Scientist: The target is thiopurine S-methyltransferase from Pseudomonadota: MEHDFWQTRWKNDQLGFHLSFVHPILKRNVSRFGLAGDARIFLPLCGKTLDIGWLLESGYRVVGAELSEIAVGQLFEALKLVPDISSWEGGQYWQSGRLAIFQGDIFRLKSDDLGPVDLVYDRAALVALPSSMRGAYAAQILALSHAAPQLLITFEYDPAEKAGPPFPVLPEEVAGHYAGSHAIAELSRKDVLESSLNFKEAGVTRFVEVAWQLMPRHR

The starting design is an 88-residue minibinder: GDEEIEKTRREQTEFLIKLFDFLFIVPRKTRLKLLEEIIAIGSEADEELKKEAKEDLTDDIRLLLSFVFRLMVYAYVMYYKTDFLEPR

Predicted complex (target, then binder):
């Protein structure tokens, strides 16, 4: 079983990789934001997500924040990009073509460093944070992006059944963070427990993934 | 004061960068176990914080908790957003 899983993953990498690893919510919903073809999309806590490659192939500019210099190097290598590297207050700034990555701690980043943002794509970032940090995080994202539109992905489940991360972020909390600056619309809601092995094995009974469109209310 | 807090935050950031760069070069099996342990420590700290009156925390404790939670956050990012390295 574990061998078959790795063989399938290896075969997908050989077949062009784009078929199985970009988040379906991103692919289905980015067009809803009416972005210019070269819009600049900010990915907080971006890691080495395959979503970056897909966004670049789609014509967008991408800016991300990632702590690890090794991770940033591996990302540029995987995308076959040769970076120019300079400094910002909190680390290194890696840039090539339409991709830029601020290497360092996102909480030290300032809006003047980041530049213009046409969309925030928040996947596996807000939900990575314990509740005590999410308020400050949301304030940071609003400041960094000048309250740009957002595509936000959250989860709903009973925390008594499993501890996070990812942490549950319910609709009332989303509104608490963003209703002051954004109109909030739910784009999709799906129980993803059957495809979430670690939650299923922990005995979680429902694991709901929710996609949100956040649009600035005052422009 | 505020200068001492900022110095501590900067030192914590430098430590986080060094730690997570080191974890990227640790063999995958060991790396995943360490990340799971870091995440578990952060989850336990979060559960304990929910039992406390947050308004009474000192600056030192607030800095420590912020550091522990950032450890958990960055471990989660590495654990779940490294698709190019290996599937889980």
């Amino acid at each position: 079983m574990e061998h078959d899983f790795w063989q399938t993953r290896w075969k997908n990498d050989q077949l062009g990789f784009h078929l199985s690893f970009v988040h379906p919510i991103l692919k289905r919903n980015v067009s809803r934001f009416g972005l210019a073809g070269d819009a600049r999309i900010f990915l907080p806590l971006c890691g080495k997500t395959l979503d970056i490659g897909w966004l670049l192939e789609s014509g967008y500019r991408v800016v991300g924040a990632e702590l690890s210099e090794i991770a940033v190097g591996q990302l540029f290598e995987a995308l076959k990009l040769v970076p120019d590297i300079s400094s910002w207050e909190g680390g290194q700034y890696w840039q090539s073509g339409r991709l830029a990555i601020f290497q360092g701690d996102i909480f030290r980043l300032k809006s003047d460093d980041l530049g213009p943002v046409d969309l925030v794509y928040d996947r596996a970032a807000l939900v990575a944070l314990p509740s005590s940090m999410r308020g400050a995080y949301a304030a940071q994202i609003l400041a960094l992006s000048h309250a740009a539109p957002q595509l936000l992905i959250t989860f709903e489940y009973d925390p008594a059944e499993k501890a996070g991360p990812p942490f549950p972020v319910l609709p009332e909390e989303v509104a608490g963070h963003y209703a002051g600056s954004h109109a909030i619309a739910e784009l999709s809601r799906k129980d993803v427990l059957e495809s979430s092995l670690n939650f299923k094995e922990a005995g979680v009974t429902r694991f709901v993934e929710v996609a949100w469109q956040l649009m600035p209310r005052h422009r | 004061g505020d200068e001492e807090i900022e110095k501590t935050r900067r030192e914590q950031t430098e430590f986080l960068i060094k730690l997570f760069d080191f974890l990227f070069i640790v063999p995958r099996k060991t790396r995943l176990k360490l990340l799971e342990e870091i995440i578990a420590i952060g989850s336990e700290a979060d559960e304990e914080l929910k039992k406390e009156a947050k308004e009474d925390l000192t600056d030192d404790i607030r800095l420590l908790l912020s550091f522990v939670f950032r450890l958990m956050v960055y471990a989660y990012v590495m654990y779940y957003k490294t698709d190019f390295l290996e599937p889980r």

How does it sit?

Colleague: Every structure and binding effect we discuss is computed, not measured. Binder helix 1 lies along target L67 to Q74 and reaches D105 and R108. Helix 3 covers target L45, A124 to M133, and P165 to F167, while helix 2 adds a few contacts.

Scientist: Binder D21 hydrogen-bonds to target S68 and the backbone of E69 and I70. True or false: D21L would boost predicted affinity.

Colleague: False; it falls sharply, and the mutant has no reliable pose. Branched leucine may fit poorly at this polar site. The starting design remains the baseline.

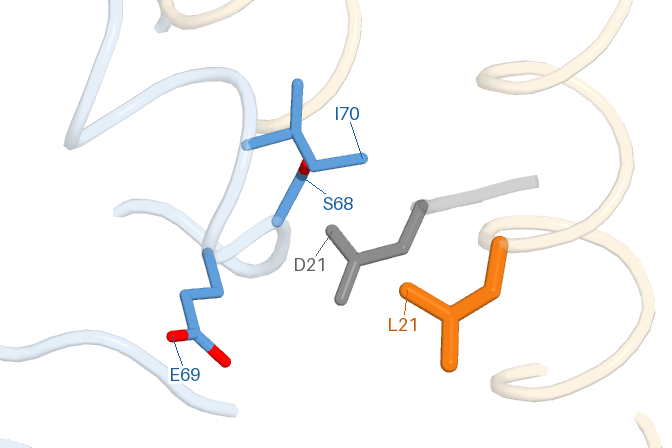
D21L is overlaid on the earlier pose near target S68, E69 and I70, with the old side chain gray, the new orange and target residues blue. Throughout, dashed lines are the polar contacts of just the one model drawn; the discussion ignores those that don't recur across predictions.

Scientist: Binder T13 hydrogen-bonds to target D105 and touches R108, while binder L85 has no steady partner. What is the expected affinity change for T13S/L85N?

Colleague: An increase, making this the baseline. Serine keeps threonine's contacts, asparagine grazes target S20, and binder D46 gains hydrogen bonds to target S131 and S132. The helices may settle better, though neither mutation can be credited alone.

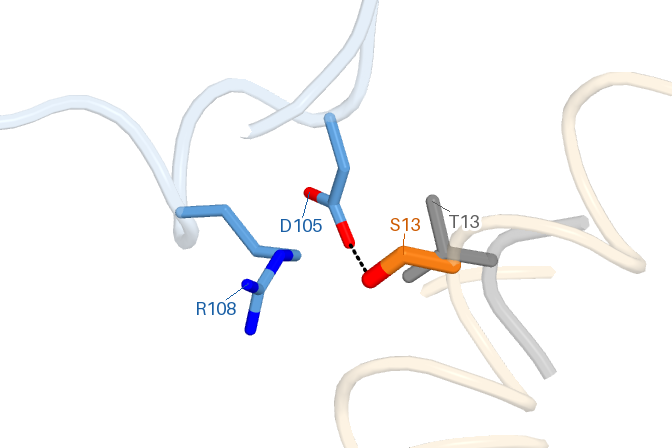
T13S is shown with target D105 and R108.

Scientist: Binder F69 rests on target P130 and M133, and binder Y76 on target A124, A128, P165 and P166. I'm worried F69I/Y76F might wreck binding. Should I be?

Colleague: Yes, binding is predicted to worsen. Isoleucine keeps the same partners, but binder F76 loses target A124, and helix 2 loses hydrogen bonds to the target backbone. Either mutation could be disturbing the fit.

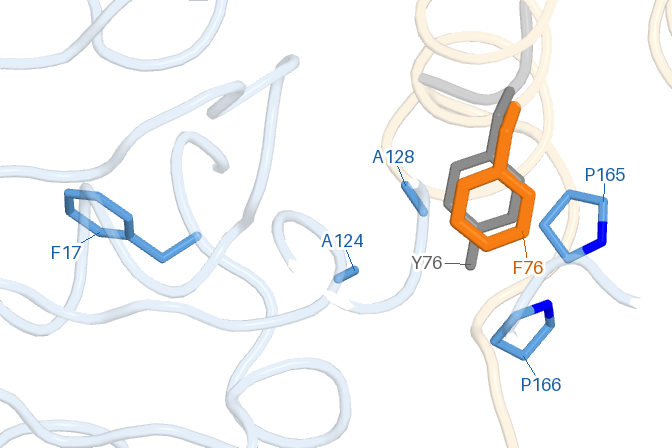
Y76F is shown with target F17, A124, A128, P165 and P166.

Scientist: Binder D83 makes no lasting target contact. Is D83T likely to strengthen binding?

Colleague: No, it is predicted to be neutral. Threonine finds no partner either, which probably explains it. The baseline stands.

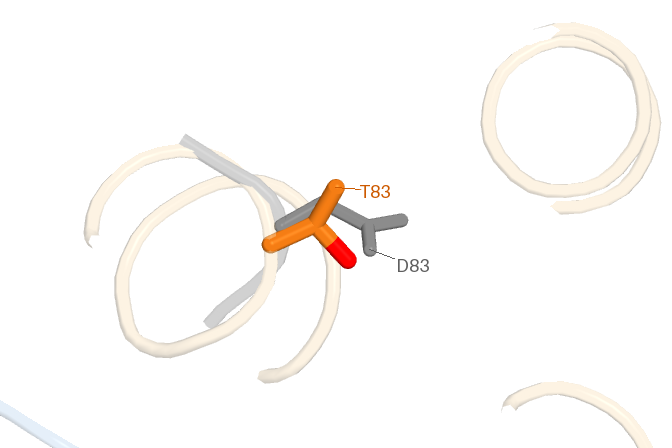
D83T is shown with no target residue near enough to draw.

Scientist: Binder T82 touches target K48, and binder N85 grazes target S20. True or false: T82N/N85E would boost affinity.

Colleague: False; predicted affinity stays level, so neither is kept. Binder N82 hydrogen-bonds to target K48 and E66, while the glutamate stays peripheral. The new bonds may only repay the cost of displacing water.

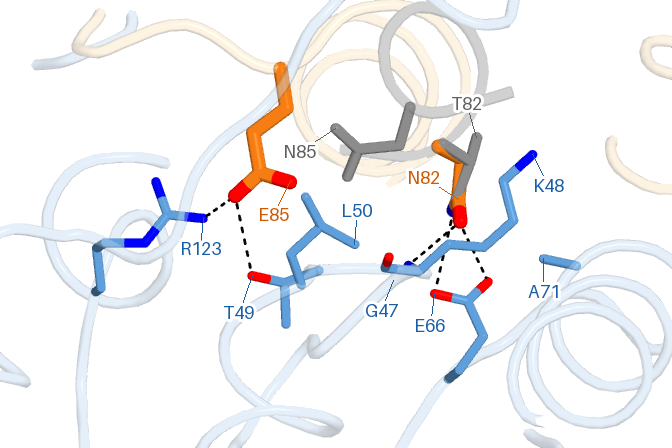
T82N/N85E is shown with target G47, K48, E66 and their neighbours.

Scientist: Binder E6 forms a salt bridge with target R108. Binder Y74 lies against target L45 and L67, hydrogen-bonding to D105 and the I106 backbone. What affinity change is expected for E6Q/Y74Q?

Colleague: A large decrease, with no dependable pose. Glutamine supplies neither the charge nor the aromatic ring. Losing tyrosine's combined packing and hydrogen bonding seems costly, but this pair doesn't isolate it.

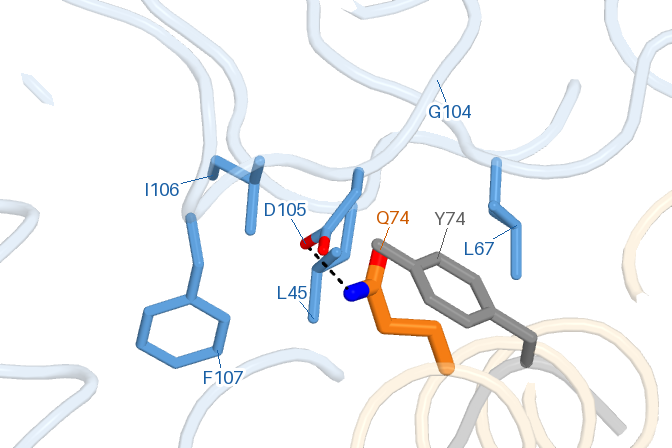
Y74Q is shown with target L45, L67, D105 and I106.

Scientist: Binder S13 hydrogen-bonds to target D105 and touches R108, while binder L49 brushes target S132. Should I worry about S13Q/L49T?

Colleague: Yes, predicted binding is far worse, and the mutant cannot be placed reliably. Glutamine may be too long for serine's spot, though L49T could also unsettle helix 2.

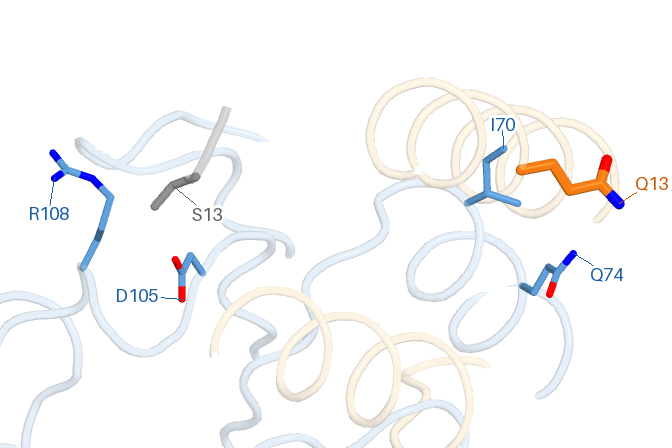
S13Q is overlaid on the earlier pose near target D105 and R108.

Scientist: Binder K81 hydrogen-bonds to the backbone of target L45 and R123, close to R123's positive charge. Is K81R likely to strengthen binding?

Colleague: Yes, the prediction improves, and this becomes the baseline. Arginine keeps the bond to target L45 and forms a salt bridge with E66, probably helped by its longer reach. The pose shifts, bringing binder F69 onto target F107 and A136.

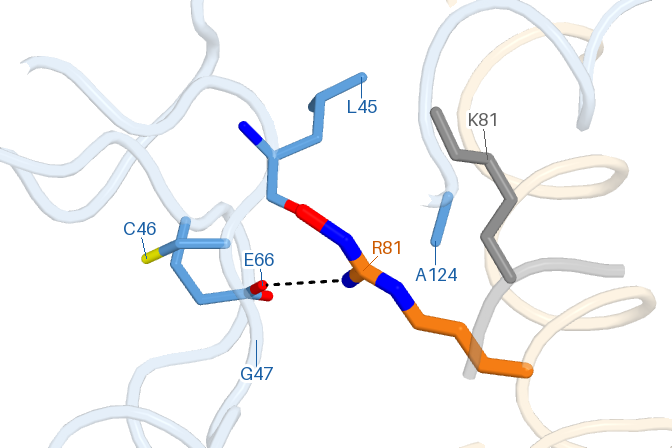
K81R is shown in the new pose with target L45, C46, G47, E66 and A124.

Scientist: Binder F20 touches target L67, and binder Y76 now meets target P130, M133, P165 and F167. True or false: F20I/Y76W would boost affinity.

Colleague: False; computed affinity drops steeply. Isoleucine still reaches target L67, but tryptophan sits against F17, A128, P165 and P166 in a shifted pose, and binder F69 loses target F107. The larger ring may displace the binder, though F20I could contribute.

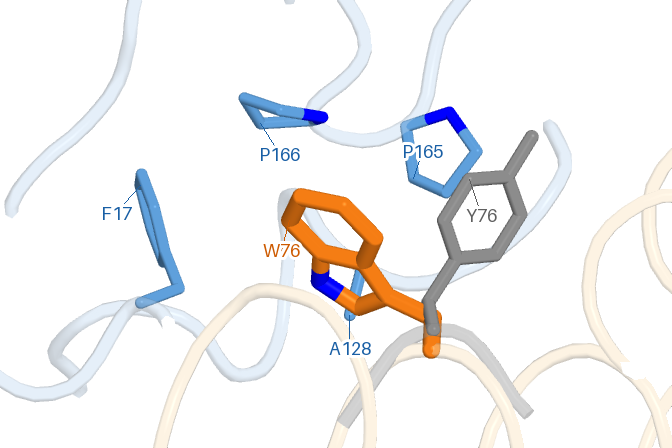
Y76W is shown in the new pose with target F17, A128, P165 and P166.

Scientist: Binder S13 hydrogen-bonds to target D105, and binder I17 nestles against target L67 and G104. What change is expected for S13V/I17L?

Colleague: A large decrease in predicted affinity, leaving the pose uncertain. Valine cannot make serine's hydrogen bond, and leucine branches differently from isoleucine. Either might spoil the seating of helix 1.

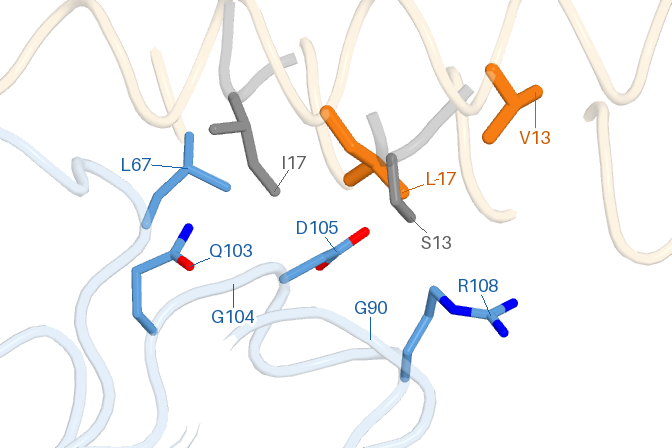
S13V/I17L is overlaid on the earlier pose near target L67, G104, D105 and R108.

Scientist: Binder Y76 spans target P130, M133, P165 and F167. I'm worried Y76G might wreck binding. Should I be?

Colleague: No, it seems to leave predicted binding alone. Glycine only skims target A128 and P165, but binder V77 gains target L45 and binder D83 gains packing against target N198, which may compensate. The baseline keeps tyrosine.

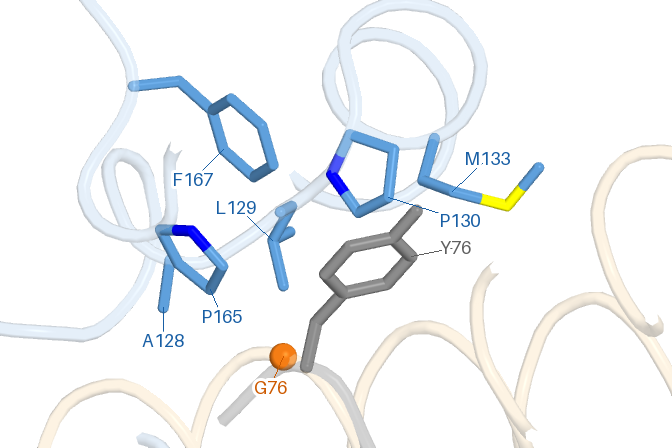
Y76G is shown with target A128, P130, M133, P165 and F167.

Scientist: Binder R9 sits near the like charge of target R108, and binder R81 pairs with target E66. Is R9K/R81K likely to strengthen binding?

Colleague: No, it is predicted to weaken it. Binder K9 hardly reaches target R108. Binder K81 returns to backbone hydrogen bonds without the salt bridge, and binder F69 leaves target F107 and A136. That undoes gains from K81R, making the reversion the likelier cause.

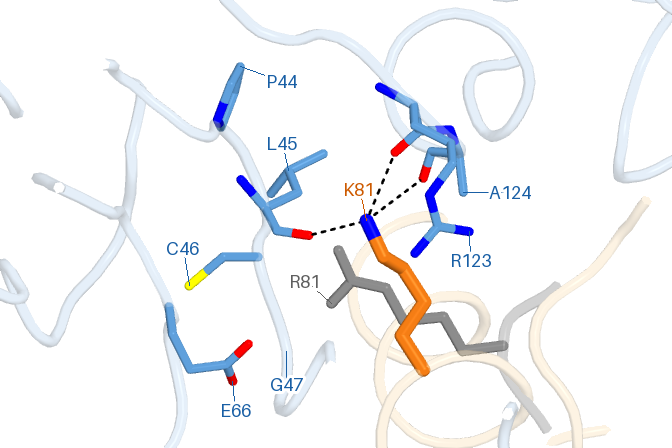
R81K is shown with target L45, E66, R123 and A124.

Scientist: Binder E52 has no steady target contact, and binder N85 now brushes target R123 and A124. True or false: E52M/N85L would boost affinity.

Colleague: True, predicted affinity goes up, and both enter the baseline. Methionine has no steady partner, and the restored leucine merely grazes target A124. The contacts don't explain this gain.

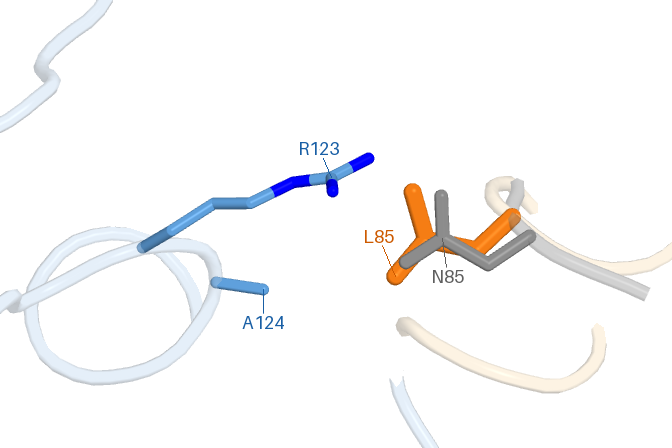
N85L is shown with target R123 and A124.

Scientist: Binder E6 pairs with target R108 but lies near negatively charged E89. Binder I17 touches target L67 and G104. What is the expected affinity change for E6N/I17W?

Colleague: None to speak of, so the baseline stays. Asparagine gives up both the salt bridge and the repulsion, while tryptophan reaches target E69, G91, Q92 and Q103. Gains and losses may cancel.

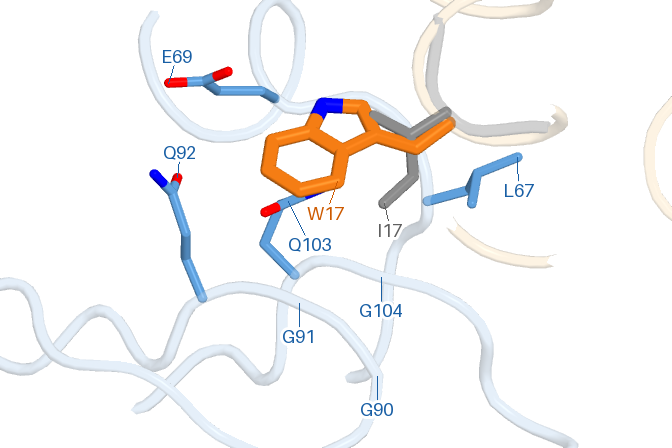
I17W is shown with target L67, E69, G91, Q92 and Q103.

Scientist: Binder V73 fits against target F107, L129 and M133, and binder Y79 against target P165. Should V73P/Y79I worry me?

Colleague: Yes, modelled binding worsens. The pose shifts, proline meets target A128 and L129, and isoleucine has no steady contact. Proline may distort helix 3, although the lost tyrosine contact could matter too.

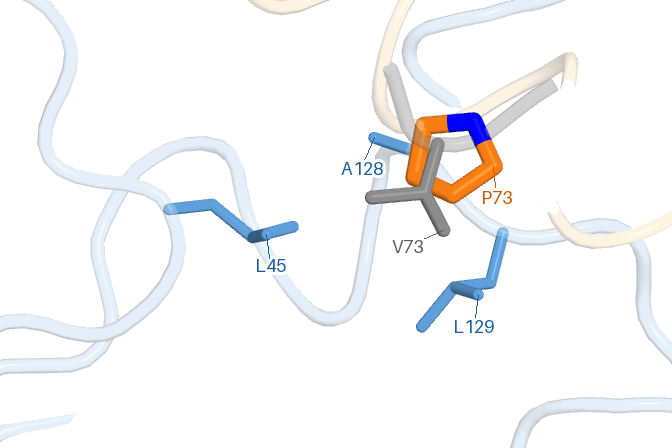
V73P is shown in the new pose with target L45, A128 and L129.

Scientist: Binder D21 still hydrogen-bonds to target S68 and the backbone of E69 and I70, near E69's negative charge. Is D21M likely to strengthen binding?

Colleague: No, it is predicted to be neutral and isn't kept. Methionine loses those bonds but rests on target I70 and removes the repulsion. So aspartate is replaceable here. Flexible methionine may fit where leucine could not, though the baseline has also changed.

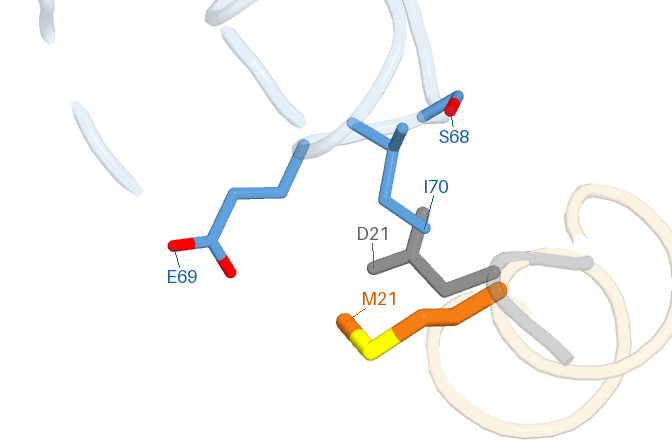
D21M is shown with target S68, E69 and I70.

Scientist: Binder R9 now only brushes target R108, as binder I25 does target I70. True or false: R9Q/I25M would boost affinity.

Colleague: False; computed affinity stays level, and the baseline holds. Glutamine hydrogen-bonds to target R108 and methionine leans on I70, but these contacts may be too exposed to add much.

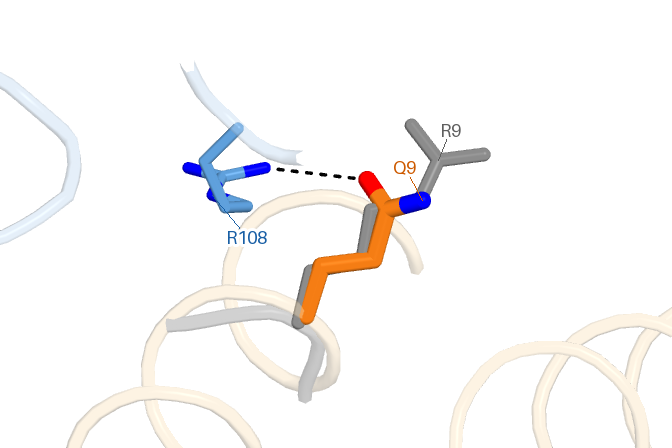
R9Q is shown with target R108.

Scientist: Binder Y80 covers target A124, V127, A128, P165 and P166. What affinity change is expected for Y80I?

Colleague: Essentially none. Isoleucine keeps those partners except V127, and binder F84 gains target F155. This patch apparently accepts nonpolar surface without a ring. The baseline is unchanged.

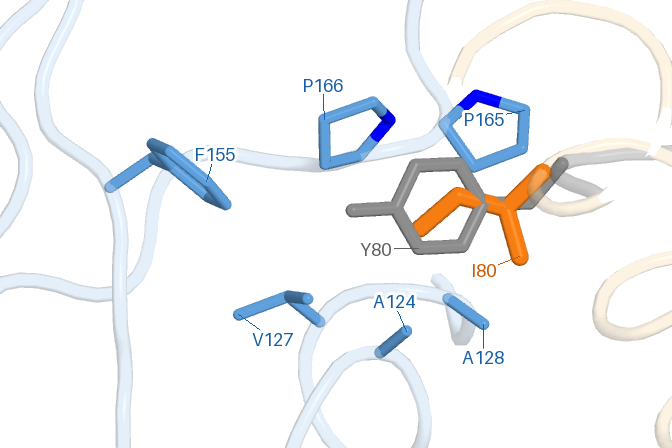
Y80I is shown with target A124, V127, A128, F155, P165 and P166.

Scientist: Which design comes out best?

Colleague: The one carrying T13S/E52M/K81R, with binder position 85 back at leucine. Its interface is confidently modelled, and its predicted binding is far better than the start's: GDEEIEKTRREQSEFLIKLFDFLFIVPRKTRLKLLEEIIAIGSEADEELKKMAKEDLTDDIRLLLSFVFRLMVYAYVMYYRTDFLEPR

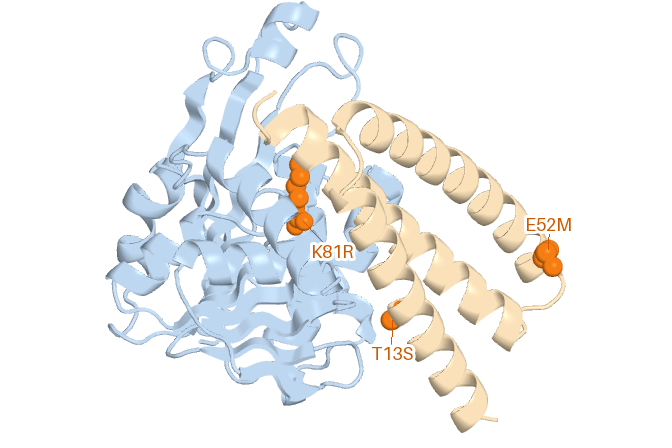
The final complex shows the target in pale blue and the binder in pale orange, with side chains that differ from the start as orange spheres.

Scientist: So what does this target want from a binder?

Colleague: The predictions favor nonpolar packing held in place by a few polar contacts. The clearest preference is arginine at binder position 81, reaching target E66. They also favor a small hydroxyl side chain at binder 13 and tyrosine at 74, both bonding to target D105, though that evidence comes from paired mutations.

In the best model, hydrophobic binder I17, F20 and F24 cover target L67 to Q74. Binder F69 and V73 meet target F107 and M133, and binder 80, either tyrosine or isoleucine, covers target A124, A128, P165 and P166. Binder 21 accepts aspartate or methionine, and 76 tolerates even glycine.

The predictions argue against leucine at binder 21. Less certainly, since they come in pairs, they disfavor glutamine or valine at 13, isoleucine at 20 or 69, proline at 73, glutamine at 74, and phenylalanine or tryptophan at 76. Extra hydrogen bonds from binder 9 or 82 bring no clear predicted gain.